Student: The target is an acetyltransferase from Pectobacterium parmentieri.

Target sequence: MLSYGRTYITCESTGQAIGFIYLHDGHMEALFIYPDYHGQGVGKALVKIALSQYSRLTTDVNEQNTQAVGFYERIGFERVGRSEVDSQGRPYPLIHLRFRQH

Starting binder: NDDDDDGEIFTYALYNRGLTVLLYNMYRYLDPVGYPPYGNFPPPIFKSKEEMKKYLKESIEGMEEELIEEGVPEKQAKKMKKVAEKKFKKFEAQ

Predicted complex (target, then binder):
């Protein structure tokens, strides 16, 4: 482990977690939003926090997850690559995304 | 009563990797609805369901103090632990 990641977690006052984002070296390793909170801007808010920390932000998303791909493109990410397999070597292609500069 | 503050949303920065792994595994295994995780953040591999239960139980027991050390207000850390305990108890009953 050459560097440490950072998590931002969003919770209700009840203690129920709503979602979290895990960042490592300008890469979004995970973005998780609970279904009850989809479409309420939680994902965008977490990504805005990440953008306040990194001028160059990247992430990977399964090609089959068209909702997530659409979400990222709507908020300003662009496709910069594709891998035939996921990080575990399974035949689930990944779309490589980077937040658009300028 | 601490539940008076319904509807407010708080965001916390956590630097403890163990907490991040706990949150990920807790919600993946105890409440597996949502966007699937991907990339370089896989869950720990457990040899048995009993090993997984032990990990989660022990991690939840220490959760409040770790959250407080990361700067989460004590009242909120207690609430987050209570939610995790409730989810774990439901999982244990399977």
């Amino acid at each position: 482990m050459l560097s440490y990641g950072r998590t931002y977690i969003t919770c209700e006052s009840t203690g129920q977690a709503i979602g979290f984002i895990y960042l490592h070296d300008g890469h979004m390793e995970a973005l998780f939003i609970y279904p009850d909170y989809h479409g309420q801007g939680v994902g965008k808010a977490l990504v805005k926090i990440a953008l306040s920390q990194y001028s160059r932000l990247t992430t990977d998303v399964n090609e089959q997850n068209t909702q997530a791909v659409g979400f990222y493109e709507r908020i300003g990410f662009e496709r910069v690559g594709r891998s035939e397999v996921d990080s575990q070597g399974r035949p689930y292609p990944l779309i490589h995304l980077r937040f658009r500069q300028h | 009563n601490d539940d008076d503050d319904d509807g407010e949303i708080f965001t916390y920065a956590l630097y403890n990797r163990g907490l991040t792994v706990l949150l990920y595994n807790m919600y993946r295994y105890l409440d597996p609805v949502g966007y699937p995780p991907y990339g370089n953040f896989p869950p720990p591999i457990f040899k048995s369901k009993e090993e997984m239960k032990k990990y989660l139980k022990e991690s939840i027991e220490g959760m409040e103090e770790e959250l407080i050390e990361e700067g989460v207000p004590e009242k909120q850390a207690k609430k987050m632990k209570k939610v995790a305990e409730k989810k774990f108890k439901k999982f244990e009953a399977q």

Tutor: All structures and outcomes here are computed predictions, not measurements.

Student: What comes of giving the binder tyrosine in place of Gly7, arginine in place of Thr11 and isoleucine in place of Phe41?

Tutor: This variant is predicted to bind worse than the start, which stays. Tyr7 gains contacts around the target's Ile18, but Arg11 gives up threonine's hydrogen bond to target Thr10, and backbone bonds to target Ser13 disappear. Those losses may outweigh the gain.

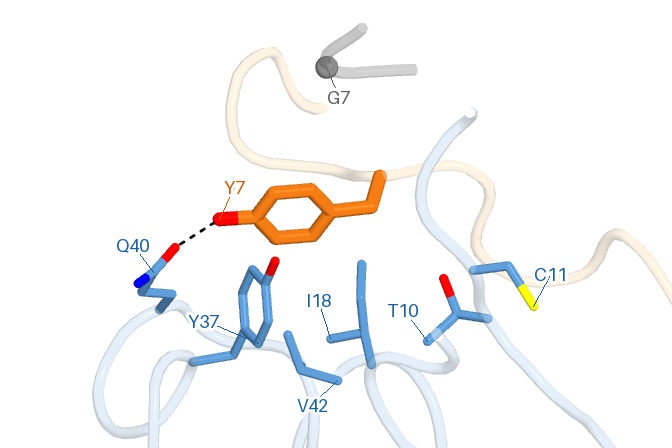
Tyrosine (new, orange) in place of Gly7 (old, gray, overlaid), with target Ile18, Tyr37, Gln40 and Val42 in blue. Throughout, dashed lines are the polar contacts of just the one model drawn; some don't hold up in repeat predictions, and the text doesn't count them.

Student: And threonine in place of Tyr38?

Tutor: It is predicted to be tolerated, without gain, so the start remains. In this loop, tyrosine only grazes the target's Asp60 and Tyr72, while threonine rests against Tyr72.

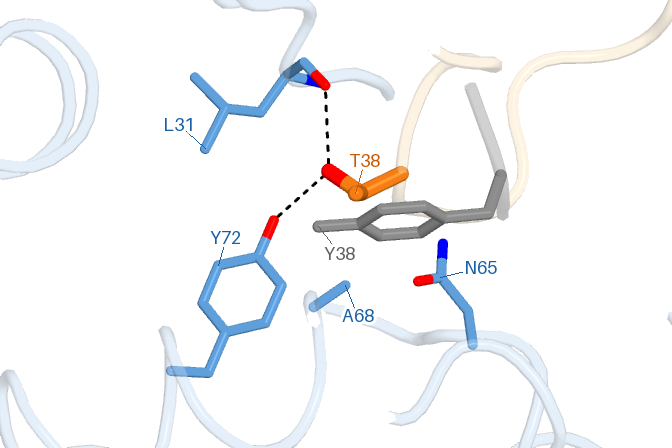
Threonine in place of Tyr38, overlaid, with target Leu31 and Tyr72.

Student: What about proline in place of Ala13?

Tutor: That is predicted to be advantageous, giving the best design so far. Both residues lie against target Tyr8 from the binder's strand, and neighboring Leu14 now adds packing against target Thr7. Proline restricts the backbone, which may steady the strand.

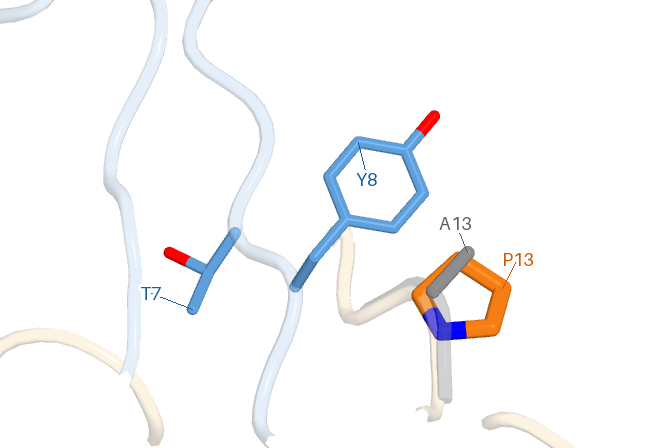
Proline in place of Ala13, with target Thr7 and Tyr8.

Student: Building on that, phenylalanine in place of Tyr27?

Tutor: Predicted binding is about the same, so it isn't kept. Without its hydroxyl, this first-helix ring still meets target Phe32 and Tyr34 and also reaches Ala17 through Phe20, to no evident benefit.

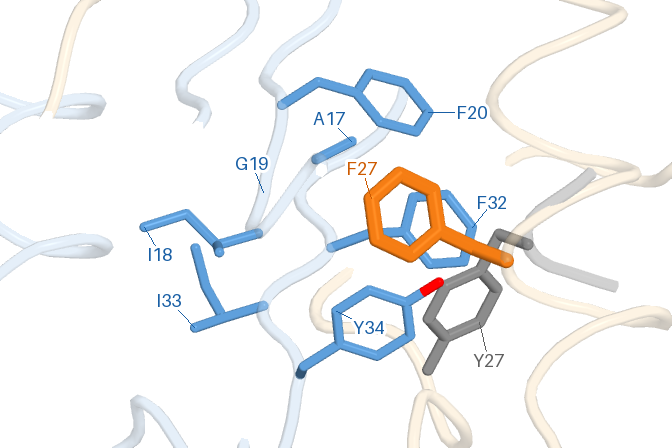
Phenylalanine in place of Tyr27, with target Ala17, Phe20, Phe32 and Tyr34.

Student: Alanine in place of Val83?

Tutor: The mutation is predicted to be damaging and is dropped. Valine, on the third helix, covers the target's Gly15 and Gln16. Alanine hardly reaches them, suggesting that some bulk is needed against this loop.

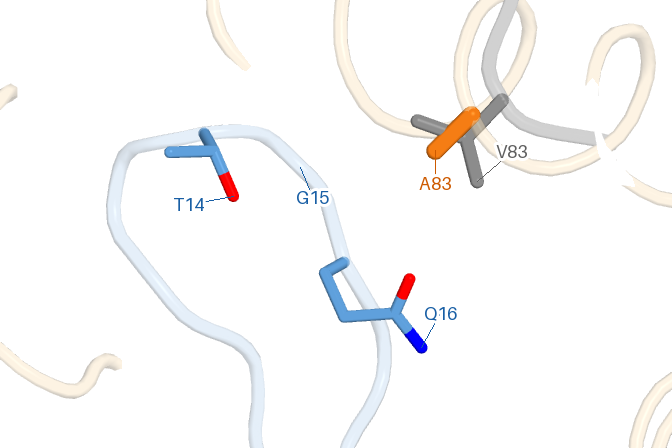
Alanine in place of Val83, with target Gly15 and Gln16.

Student: How about serine in place of Thr11, glutamate in place of Asn40 and arginine in place of Lys87?

Tutor: This variant is predicted to bind far worse and is discarded. Ser11 keeps the hydrogen bond to target Thr10 but, lacking a methyl group, loses packing against Tyr8 and Ile49. Glu40 brings negative charge near the target's acidic Asp86. Either could be costly, whereas Arg87 preserves the bond to target Gln16.

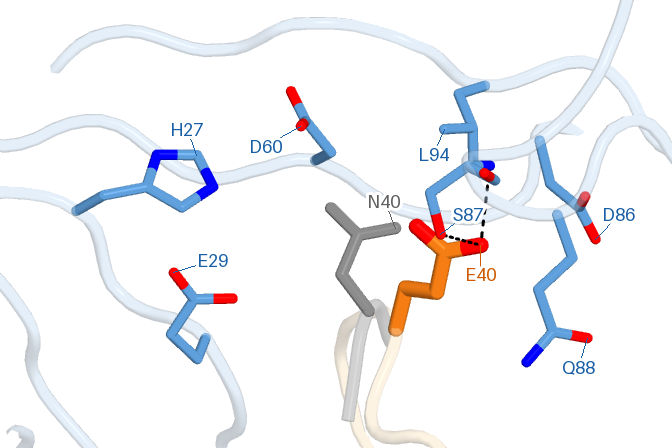
Glutamate in place of Asn40, with target Asp86 and Ser87.

Student: Tyrosine in place of Arg17, phenylalanine in place of Tyr27 and alanine in place of Gly34?

Tutor: Together they are predicted to be advantageous, and all carry forward. Tyr17 meets target Tyr22, where arginine had no lasting contact. Phe27 spreads over target Ala17 through Phe20, and Ala34 sets a methyl against target Tyr34. Since Phe27 alone is neutral, the gain probably involves the others or the combination.

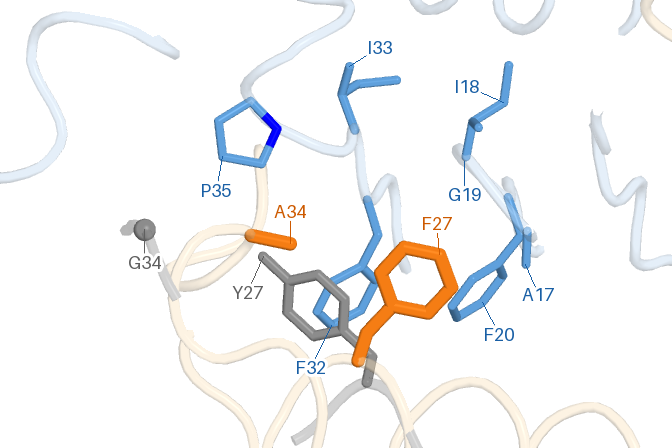
Phenylalanine in place of Tyr27 and alanine in place of Gly34, with target Phe20, Phe32 and Pro35.

Student: What of methionine in place of Phe10, and isoleucine in place of both Leu14 and Leu23?

Tutor: They are predicted to be tolerated, but aren't adopted. The strand's hydrogen bonds to target Cys11 and Thr7 use backbone atoms and survive, and the isoleucines, similar to leucine in size and greasiness, cover the same target residues.

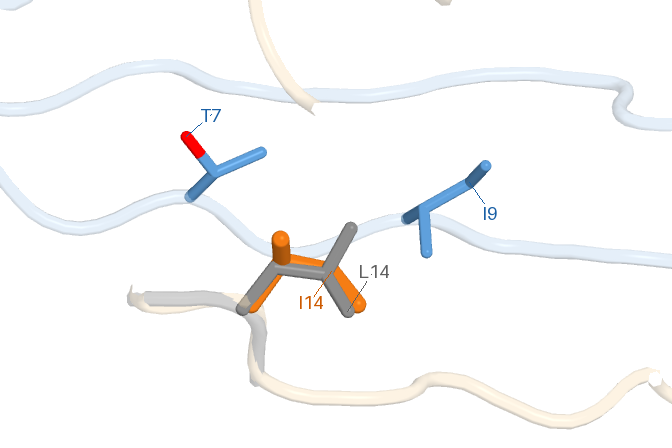
Isoleucine in place of Leu14, with target Thr7 and Ile9.

Student: Phenylalanine in place of Tyr17, isoleucine in place of Thr20 and arginine in place of Tyr24?

Tutor: These first-helix mutations are predicted to be very damaging and are rejected. Phe17 loses hold of target Tyr22, Ile20 has no hydroxyl to bond with target Thr7, and Arg24 abandons the aromatic contact with target Phe32. Their shares of the damage can't be separated.

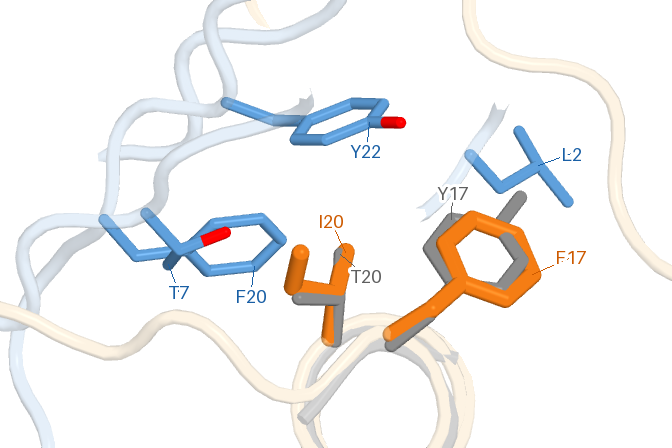
Isoleucine in place of Thr20 and phenylalanine in place of Tyr17, with target Thr7 and Tyr22.

Student: And aspartate in place of Glu8, tryptophan in place of Thr11 and methionine in place of Tyr12?

Tutor: The variant is predicted to bind much worse and is set aside. The original residues hydrogen-bond to target Ser13, Thr10 and Ile9. Afterward the binder can't be placed reliably, so crowding by the bulky tryptophan is only a guess.

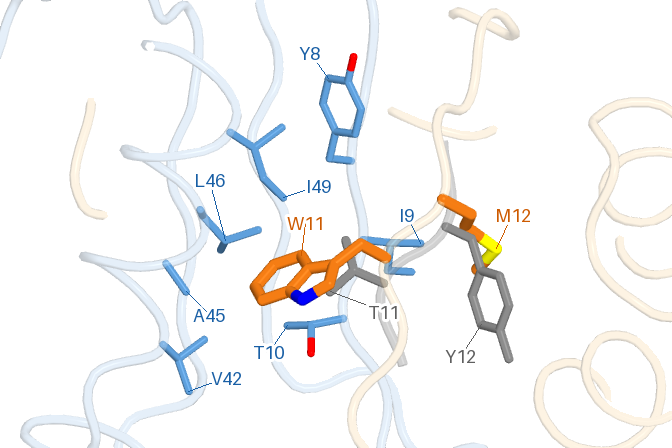
Tryptophan in place of Thr11 and methionine in place of Tyr12, with target Tyr8, Ile9 and Thr10.

Student: Asparagine in place of Met80?

Tutor: This alone is predicted to be severely damaging, so methionine stays. It extends from the third helix onto target Cys11 and Gly15, and with asparagine no dependable binding arrangement emerges. A short polar side chain probably cannot replace that nonpolar packing.

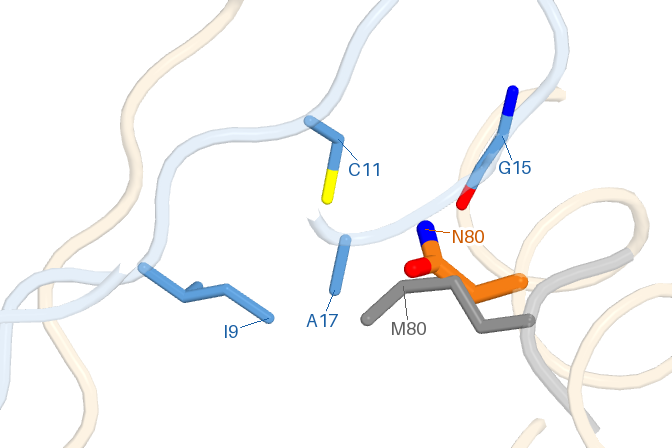
Asparagine in place of Met80, with target Cys11 and Gly15.

Student: What about glutamate in place of Ile9, serine in place of Tyr15 and glycine in place of Pro43?

Tutor: The set is predicted to be tolerated, though it isn't kept. Glu9 still lies against target Ile18, while the smaller loop residues let go of target Arg6 and Gln88. Those contacts appear dispensable.

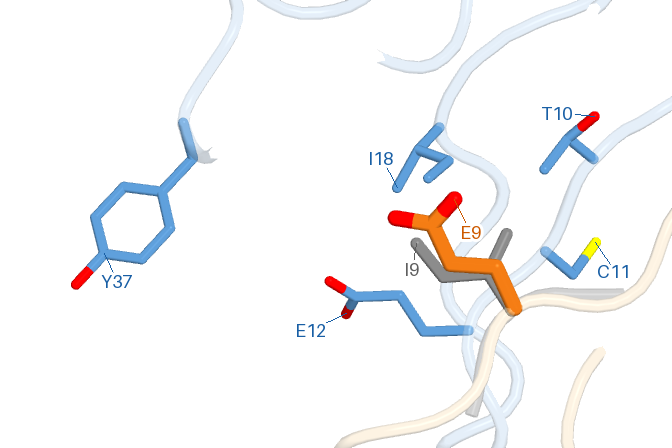
Glutamate in place of Ile9, with target Thr10 and Ile18.

Student: Leucine in place of Asp5, aspartate in place of Tyr15 and leucine in place of Phe27?

Tutor: Little change in binding is predicted, and the best design so far stands. Asp15 trades packing for a salt bridge with target Arg6, Leu27 retains only target Phe32, and Leu5 finds no stable partner. Gain and loss may cancel.

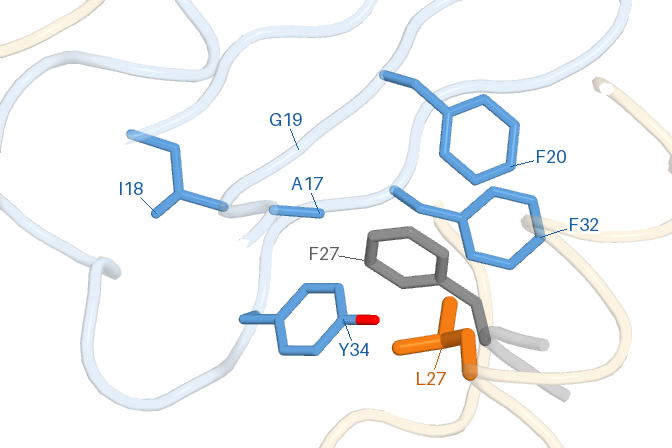
Leucine in place of Phe27, with target Ala17, Phe20 and Phe32.

Student: Lysine in place of Arg28?

Tutor: It is predicted to be neutral and isn't taken up. Both are positively charged, and neither engages the target consistently from this helix position.

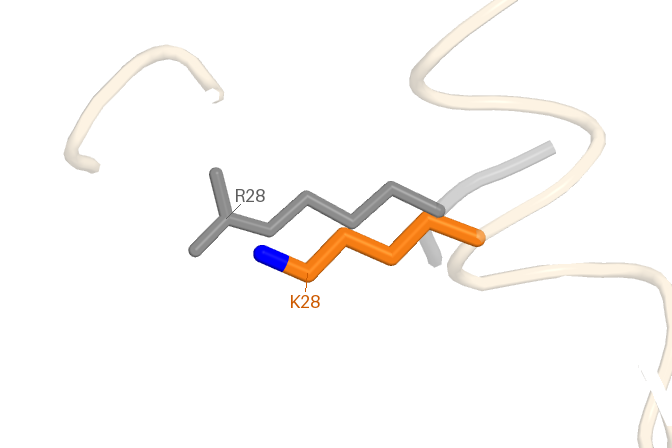
Lysine in place of Arg28, with no target residue near enough to draw.

Student: Aspartate in place of Phe10?

Tutor: This is predicted to be tolerated, with no reason to keep it. Packing against target Ser13 goes, but the backbone bond to Cys11 persists, so this strand position seems to contribute mainly through its backbone.

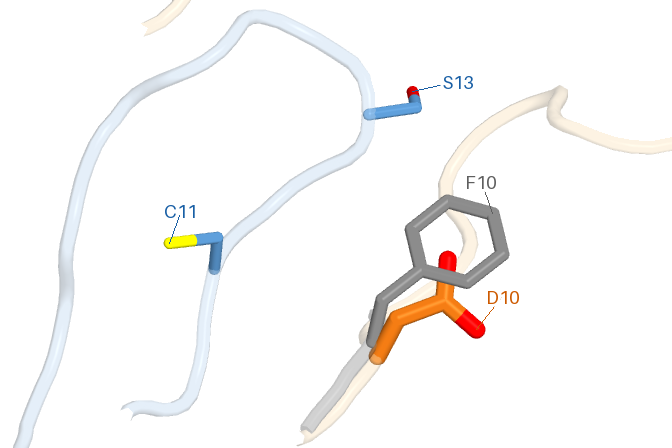
Aspartate in place of Phe10, with target Cys11 and Ser13.

Student: Phenylalanine in place of Asp31, leucine in place of Pro37 and threonine in place of Tyr38?

Tutor: This variant is predicted to bind better and becomes the best design so far. Just before these mutations, binder Tyr38 sits among target Leu31, Ala68, Phe71 and Tyr72. Now Leu37 takes over that hydrophobic site and the backbone pairing with Leu31. Thr38 lies along target Glu29 through Leu31, binder Gly39 gains a backbone bond to target Asp60, and Phe31 touches target Ala17 as well as Tyr34. Removing proline frees a backbone NH, which may permit this shift, but no mutation can be credited alone.

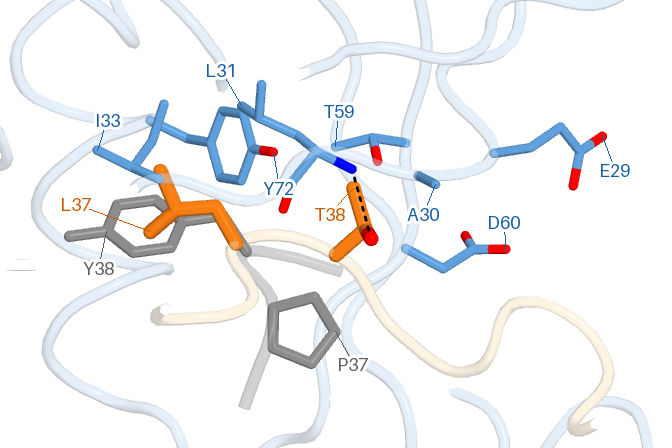
Threonine in place of Tyr38 and leucine in place of Pro37, with target Leu31, Asp60 and Tyr72.

Student: Glycine in place of Val33?

Tutor: It is predicted to be tolerated, but isn't retained. The loop loses its packing against target Tyr34 and Pro35, while binder Phe27 and Lys87 pick up contacts with that tyrosine, perhaps compensating.

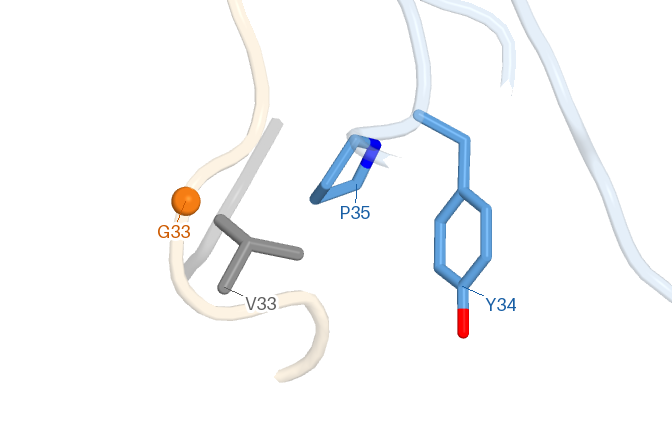
Glycine in place of Val33, with target Tyr34 and Pro35.

Student: Which design is best overall?

Tutor: The one carrying Pro13, Tyr17, Phe27, Phe31, Ala34, Leu37 and Thr38, which is predicted to bind far better than the start.

Its sequence: NDDDDDGEIFTYPLYNYGLTVLLYNMFRYLFPVAYPLTGNFPPPIFKSKEEMKKYLKESIEGMEEELIEEGVPEKQAKKMKKVAEKKFKKFEAQ

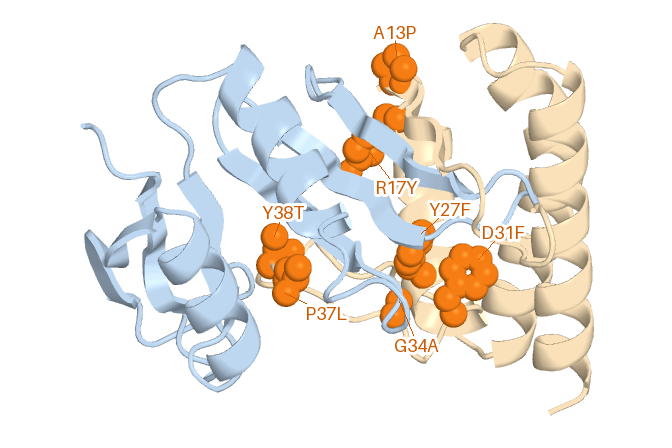
The final complex, with the target pale blue, the binder pale orange and the changed side chains as orange spheres.

Student: So what does this target want from a binder?

Tutor: The predictions favor a strand paired through its backbone with target Thr7 through Ser13, with proline at binder position 13 and probably threonine at 11. They favor nonpolar bulk at 80 and 83, against the target loop around Gly15.

Grouped mutations also point to aromatic rings at binder positions 17, 24 and 31, a hydroxyl at 20, alanine at 34, and leucine at 37 followed by threonine. Positions 9, 10, 15, 27, 28, 33 and 43 look more forgiving.

The predictions argue against a short polar residue at 80 or a smaller one at 83 and, less certainly, against replacing Thr11 or putting negative charge at 40, beside the target's Asp86.